An arginine projects from a helix in the middle of the binding site, with alanine, leucine and cysteine side chains nearby and loops along one edge. The target is the CobE/GbiG C-terminal domain-containing protein from Acetobacter orientalis, and the binder is a 120-residue nanobody. All structures and binding effects described here are predicted by computation, and none has been measured.

Target sequence: MSVVVGFGWRSGASSATALALLRTVMGHYAVQKLDMLALPDFKQHDRVAQELALCCGMGVVWVTKQSMAVVQPLCLTYSASVAQKVGVASVAEACALVVAGAGGRLYGPRMVQGGVTCALAQGV

Starting nanobody: DVQLVESGGGLVQAGGSLRLSCAASGFTSSNDVMYWGRQAPGKGREWVSFIILRTGETAYASSVKGRFTISRDNAKNTLYLQMNNLKPEDTALYYCAKDIIIKNTLYLSWGQGTQVTVSS

Predicted starting complex, target first:
């Protein structure tokens, strides 16, 4: 089974915060390995995305907004504002679920720190 | 194979200080992230502090920020954790850790740990 990490972040979030949150999430769900890094494709040129790829030693699987929209009903942290911005509040969970594939499941709801969100999914 | 050996733990009164050391062999270069973590009795492991070796950028868990300082000595391949104003809730097994990559999978590698006990 593969373990997929997904992230979302606001402009100006730091890469150090994203890496710290990753460790928090892995500890929380007792996960000791990562197989795939799933990031929103609209962040391709963002420094946080580049640092995550470098520090995790992984290539990035880029996730389109269209793919995120498909999995939104499967996300655990569904905000009341989803109708306004489909996928925004659930970007981390959606990215992880898209890359985990059909039958994949979240380990739990996303966690948030310093403008960064992070979620883990298990693929089949 | 990466080996990490922690030292510097001990018994200390609340308000006191300790400096932990982690001797590391096989440091890989600029993309490595090194960590201090801890595990208190009956609790899961929690992250304490890390440093990105390439940039020197550091981060701290909110419970230790302002009291703990991570640093390194590249010449000695040694990571340090300066712990000031220690509290009883800081009592834990402290370990250093490093990510390793095997066939595109990230794994955590950590040492055996050094015990820190803070008495009131």
């Amino acid at each position: 089974m593969s373990v997929v990490v997904g992230f979302g972040w606001r402009s100006g979030a730091s890469s150090a915060t994203a890496l710290a949150l990753l460790r928090t999430v892995m500890g929380h769900y007792a996960v000791q390995k990562l197989d795939m890094l799933a990031l929103p494709d609209f962040k391709q040129h963002d420094r946080v995305a580049q640092e995550l790829a470098l520090c995790c030693g992984m290539g990035v699987v880029w996730v389109t907004k269209q793919s995120m929209a498909v999995v939104q009903p499967l996300c655990l942290t569904y905000s009341a504002s989803v109708a306004q911005k489909v996928g925004v509040a659930s970007v981390a969970e959606a990215c992880a679920l898209v890359v985990a594939g059909a039958g994949g499941r979240l380990y739990g709801p996303r966690m948030v720190q310093g403008g960064v969100t992070c979620a883990l999914a298990q693929g089949v | 194979d990466v080996q990490l050996v922690e030292s510097g733990g001990g018994l200390v009164q609340a308000g006191g200080s300790l400096r932990l050391s982690c001797a590391a062999s096989g440091f890989t270069s600029s993309n490595d992230v090194m960590y201090w973590g801890r595990q208190a009795p009956g609790k899961g492991r929690e992250w304490v502090s890390f440093i990105i070796l390439r940039t020197g950028e550091t981060a701290y868990a909110s419970s230790v920020k302002g009291r703990f300082t991570i640093s390194r000595d590249n010449a000695k391949n040694t990571l340090y954790l300066q712990m000031n104003n220690l509290k009883p809730e800081d009592t834990a097994l402290y370990y250093c850790a490093k990510d390793i990559i095997i066939k595109n999978t990230l794994y955590l590698s950590w040492g055996q740990g050094t015990q820190v006990t803070v008495s009131s």

Numbering is sequential along each chain and follows no antibody scheme. At the start, binder Tyr35, Trp47, Asp99 and Leu108 surround that arginine, target Arg23, while part of CDR3 runs beside target Lys33 to Asp35. Each step is compared with the parent, the best design so far, and its substitutions are carried forward only where stated.

## Step 1: Leu106

With tyrosine in place of Leu106 in CDR3, the design ranks far worse. The leucine rests against target Cys56, and its backbone hydrogen-bonds to that of target Leu34. The variant has no reliably predicted binding mode, so its contacts are unknown. The larger, rigid ring may not fit where the two backbones meet.

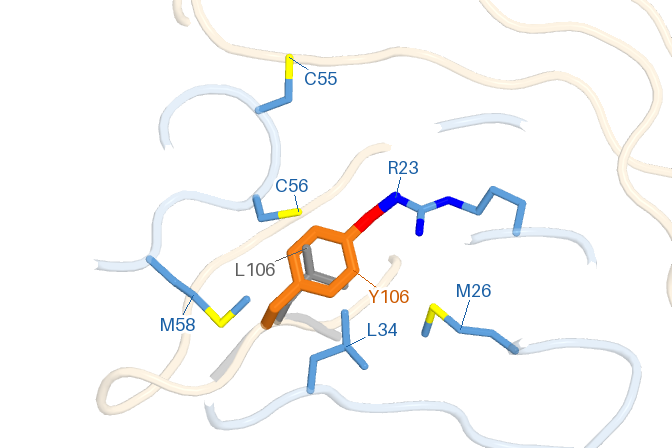
Tyrosine (orange) in place of binder Leu106 (gray), with target residues including Leu34, Cys56 and Met58 in blue. Each close-up shows one of several predicted models, with close polar atoms joined by dashes; a bond that most other predictions lack is treated as absent in the text.

## Step 2: Tyr35

Asparagine in place of Tyr35 in CDR1 leaves predicted binding about the same. Packing against target Arg23 gives way to a hydrogen bond with it, and binder Phe50 now also meets the arginine. These gains may offset the loss of the ring.

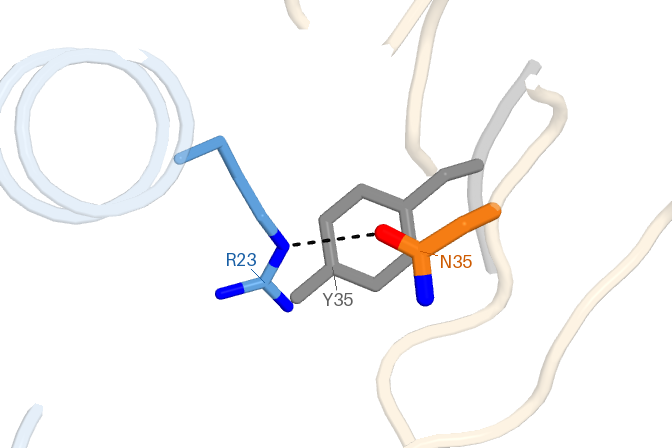
Asparagine in place of binder Tyr35, beside target Arg23.

## Step 3: Leu108

The ranking is essentially unchanged by tyrosine in place of Leu108 in CDR3. Both side chains lie against target Arg23, and the tyrosine adds a hydrogen bond to it. This suggests that covering the arginine matters more here than supplying another polar partner.

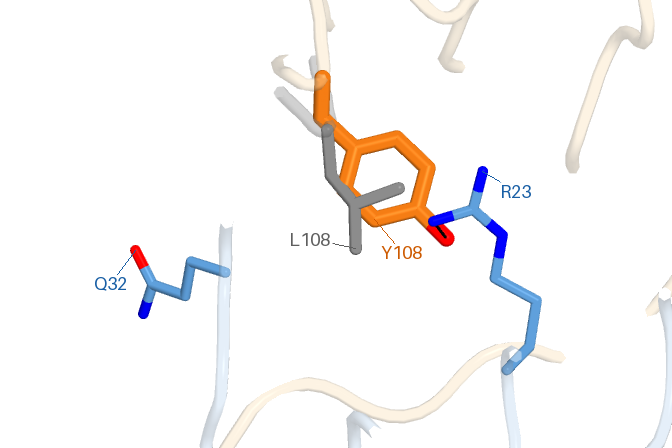
Tyrosine in place of binder Leu108, with target Arg23 and Gln32.

## Step 4: Asp99

Proline in place of Asp99 in CDR3 has a strongly negative predicted effect. The aspartate forms a salt bridge with target Arg23, whereas the variant cannot be placed on the target with confidence. Proline removes the charge and restricts the backbone, and either could be responsible.

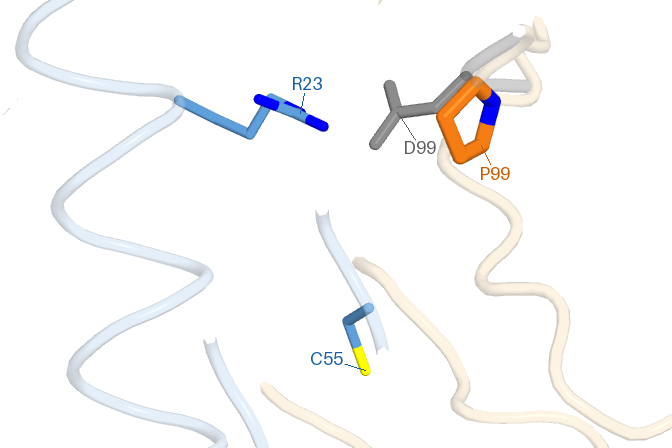
Proline in place of binder Asp99, overlaid on the parent's pose, with target Arg23 and Cys55.

## Step 5: Thr105

Serine in place of Thr105 in CDR3 ranks better, and this design becomes the parent. The hydrogen bond to target Asp35 survives, while packing shifts from target Lys33 to Asp35. Binder Leu106 also gains contact with target Leu34, and binder Arg54 with target Leu54. Dropping the methyl group while keeping the hydroxyl may let the loop settle more closely.

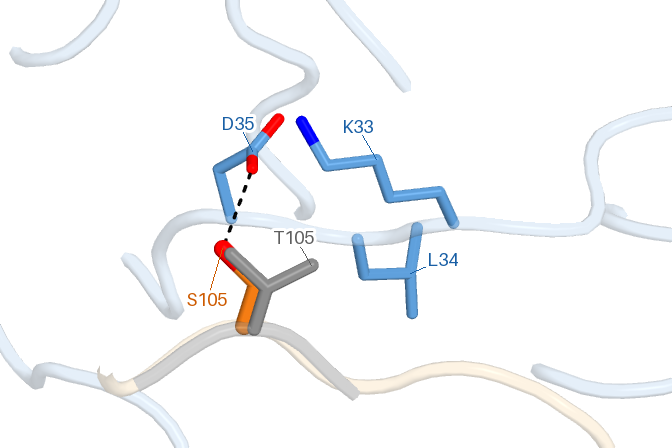
Serine in place of binder Thr105, with target Lys33, Leu34 and Asp35.

## Step 6: Leu106

Predicted binding is much weaker with proline in place of Leu106. In the parent, the leucine nestles among target Leu34, Cys56 and Met58 and keeps its backbone hydrogen bond to Leu34. No dependable model of the variant complex emerges. Proline lacks an amide hydrogen and has little reach, so it plausibly compromises both backbone pairing and packing.

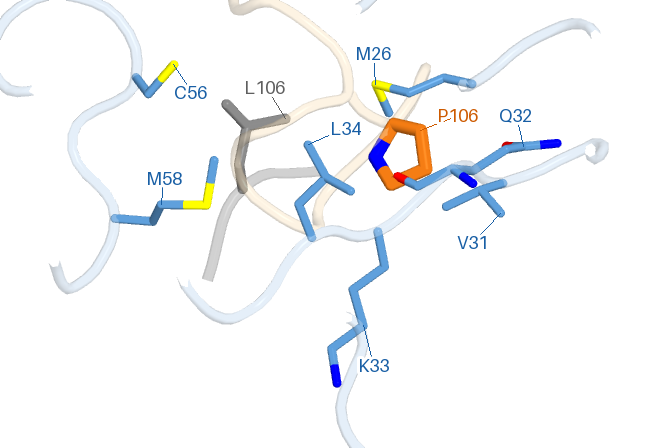
Proline in place of binder Leu106, overlaid on the parent's pose, with target residues including Leu34, Cys56 and Met58.

## Step 7: Asp99

Glutamate in place of Asp99 ranks worse. It retains the salt bridge to target Arg23 and adds packing against it, so the contacts alone do not explain the loss. The longer, more flexible side chain may be harder to accommodate where aspartate already reaches.

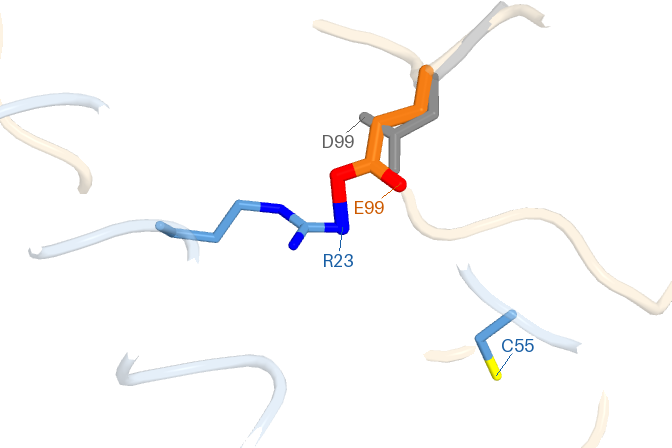
Glutamate in place of binder Asp99, with target Arg23 and Cys55.

## Step 8: Thr28, Val33 and Ile101

This step puts isoleucine in place of both Thr28 and Val33 in CDR1, and threonine in place of Ile101 in CDR3. The predicted effect is large and positive, and all three are carried forward.

Binder position 28 has no persistent target contact before or after. Ile33 keeps the valine's contact with target Cys55 and also reaches target Leu19. Thr101 only grazes target Cys56 and Gly57, where the isoleucine sits against Gly57. Binder Leu108 also shifts, regaining target Arg23 while giving up the parent's packing with target Met26 and backbone hydrogen bond with target Gln32. Fuller hydrophobic packing by Ile33 is a plausible contributor, but no substitution is tested alone.

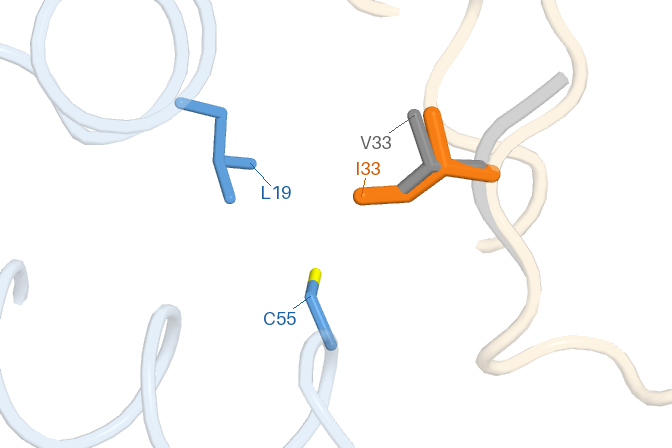
Isoleucine in place of binder Val33, with target Leu19 and Cys55.

## Step 9: Ile33

With methionine in place of Ile33, predicted binding is far weaker. The side chain still meets target Leu19 but leaves Cys55 for Arg23. That arginine loses its hydrogen bond with binder Tyr35 and its contact with binder Leu108, which moves to target Met26. Binder Leu106 also loses target Met58, and binder Glu57 approaches the like-charged target Glu51. The longer, unbranched chain appears to disturb the arrangement around the arginine in a way that valine and isoleucine do not.

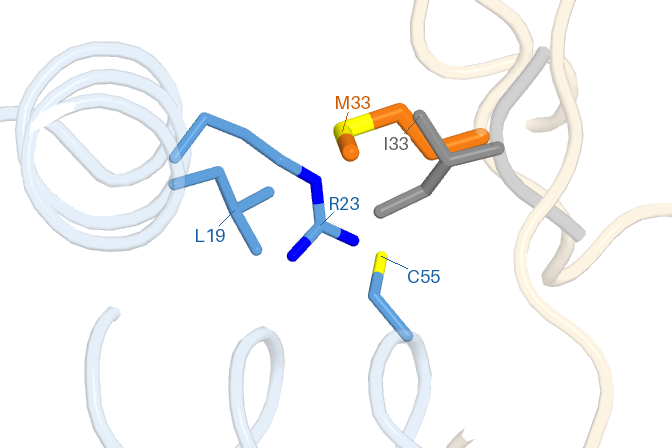
Methionine in place of binder Ile33, with target Leu19, Arg23 and Cys55.

## Step 10: Tyr35

Leucine in place of Tyr35 ranks far worse. In this parent the tyrosine both touches and hydrogen-bonds to target Arg23, while the variant's position on the target is uncertain. Since asparagine is tolerated in the starting design, the likelier problem is the loss of a polar partner for the arginine rather than the loss of the ring.

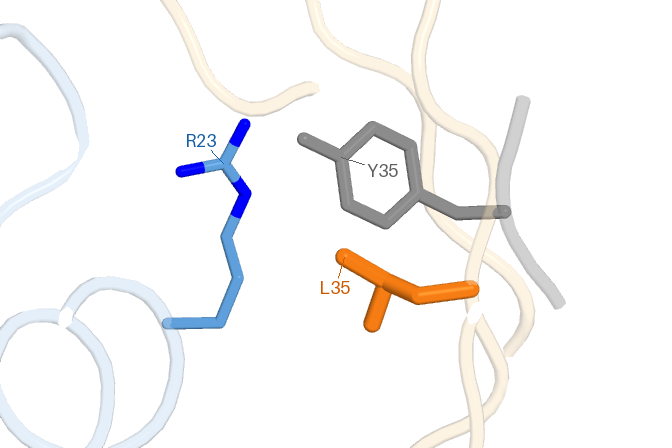
Leucine in place of binder Tyr35, beside target Arg23.

## Step 11: Asp99

The predicted effect of phenylalanine in place of Asp99 is strongly negative. The salt bridge to target Arg23 is no longer possible, and the complex cannot be modelled reliably. Together with the proline and glutamate results, this points to a need for both negative charge and a short side chain.

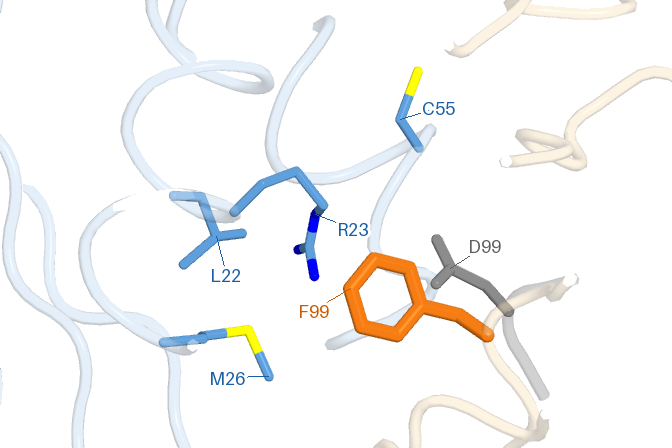
Phenylalanine in place of binder Asp99, with target Leu22, Arg23, Met26 and Cys55.

## Step 12: Asn31, Tyr35 and Phe50

A design with tyrosine in place of Asn31 and glutamate in place of Tyr35 in CDR1, plus valine in place of Phe50 in CDR2, ranks far worse. Tyr31 firms up a marginal contact with target Leu54, and Glu35 forms a salt bridge with target Arg23 while still lying against it. Val50, however, only skims target Ala16 and Ala20, whereas phenylalanine covers both and Leu19.

New contacts from binder Ile52, Ala59 and Ser105 to target Ser15, Ala16 and Lys33, respectively, do not rescue the design. Uncovering the helix may be costly, as may placing another acid near binder Asp99, but the effects cannot be separated.

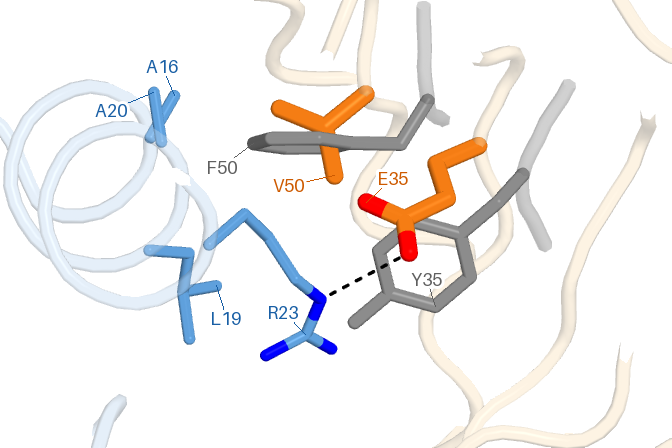
Valine in place of binder Phe50 and glutamate in place of binder Tyr35, with target Ala16, Leu19, Ala20 and Arg23.

## Step 13: Ala59, Asn104 and Ser105

Leucine in place of Ala59 in CDR2, with leucine in place of Asn104 and methionine in place of Ser105 in CDR3, makes predicted binding much weaker. In the parent, Ala59 brushes target Ala16 and Ala20, Asn104 brushes target Asp35 and Met58, and Ser105 hydrogen-bonds to that aspartate. The variant yields no trustworthy pose. Loss of the serine hydroxyl or added hydrophobic bulk could be responsible, and no single substitution can be blamed.

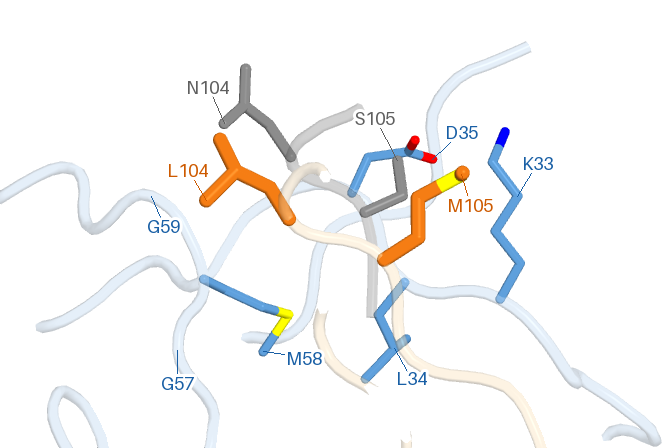
Methionine in place of binder Ser105 and leucine in place of binder Asn104, with target residues including Lys33, Asp35 and Met58.

## Step 14: Leu106

Aspartate in place of Leu106 has a large negative predicted effect. The leucine fills a largely nonpolar space among target Leu34, Cys56 and Met58, and the variant finds no well-defined binding mode. Burying a carboxylate there probably strips it of water with little in return.

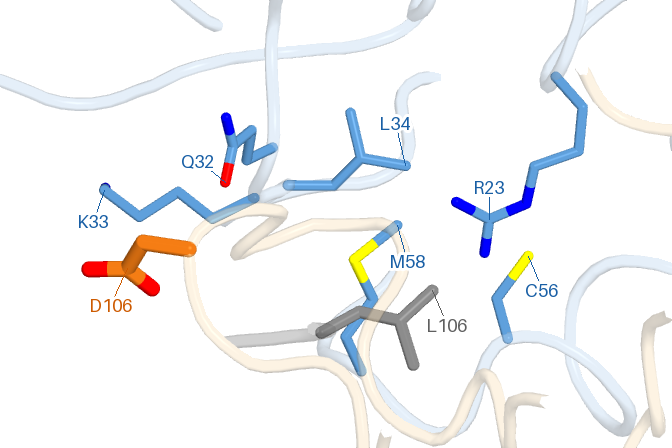
Aspartate in place of binder Leu106, overlaid on the parent's pose, with target residues including Leu34, Cys56 and Met58.

## Step 15: Asn104

With glycine in place of Asn104, predicted binding is stronger, and the substitution is kept. The asparagine makes only glancing contact with target Asp35 and Met58. Glycine touches these, and target Leu34 and Gly57, just as lightly, so no firm contact explains the gain. Its backbone freedom may ease the turn leading into binder Ser105 and Leu106.

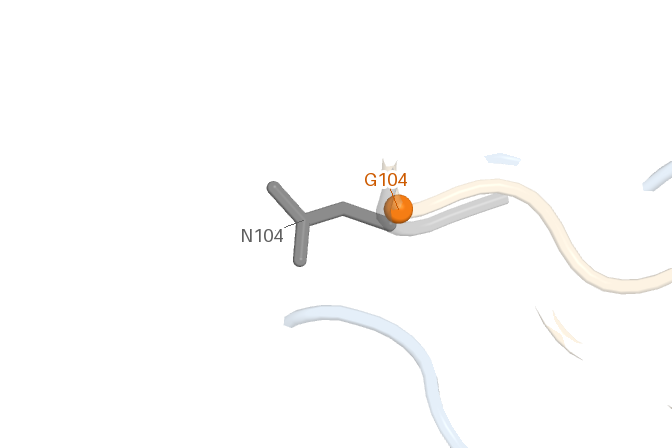
Glycine in place of binder Asn104, with no target residue near enough to be drawn.

## Step 16: Leu108

Glutamine in place of Leu108 ranks far worse. Both residues lie against target Arg23, and binder Glu57 gains contact with target Ala16, so the contacts offer no clear cause. Given the tolerance of tyrosine in the starting design, this position may need a substantial nonpolar surface.

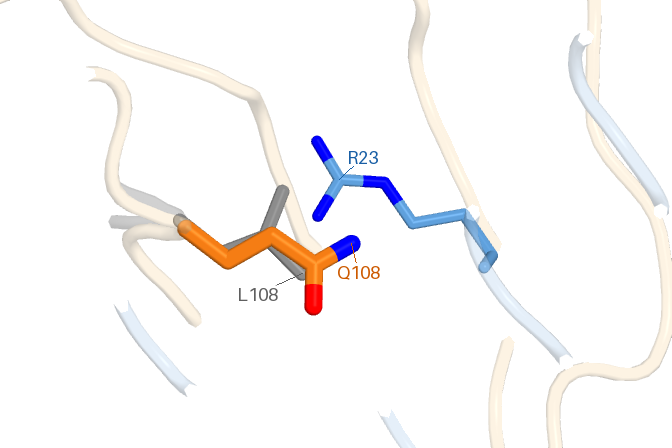
Glutamine in place of binder Leu108, beside target Arg23.

## The resulting design and the target's preferences

The best design comes from step 15 and ranks far better than the start, with a confidently predicted interface. It carries Ile28, Ile33, Thr101, Gly104 and Ser105.

Final nanobody: DVQLVESGGGLVQAGGSLRLSCAASGFISSNDIMYWGRQAPGKGREWVSFIILRTGETAYASSVKGRFTISRDNAKNTLYLQMNNLKPEDTALYYCAKDITIKGSLYLSWGQGTQVTVSS

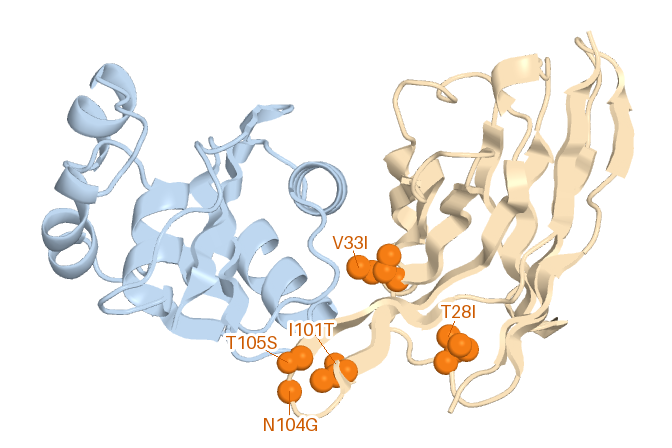
The final complex, with the target in pale blue, the binder in pale orange and side chains that differ from the start as orange spheres.

The predictions favor a binder that encloses target Arg23 with a short acid at position 99, a hydrogen-bonding residue such as tyrosine at 35, and leucine or possibly tyrosine at 108. Beside this cluster, they favor a compact, branched hydrophobic residue at binder position 33, against target Leu19 and Cys55. Binder Trp47, Phe50 and Ile52 cover the helix from target Ala16 to Thr24, although none is varied alone.

Along the target's loops, the predictions favor leucine at binder position 106, with its backbone paired to target Leu34. They also favor a small hydroxyl residue at binder position 105, facing target Asp35, and glycine at 104. In the final model, binder Thr101 adds a hydrogen bond to the backbone of target Gly57.

On the binder, the predictions argue against lengthening or neutralizing Asp99, and against a ring, a charge or proline at 106. Methionine at 33, leucine at 35 and glutamine at 108 are likewise disfavored. Keeping a contact is not enough at this site, where the size and shape of the side chain making it also appear to matter.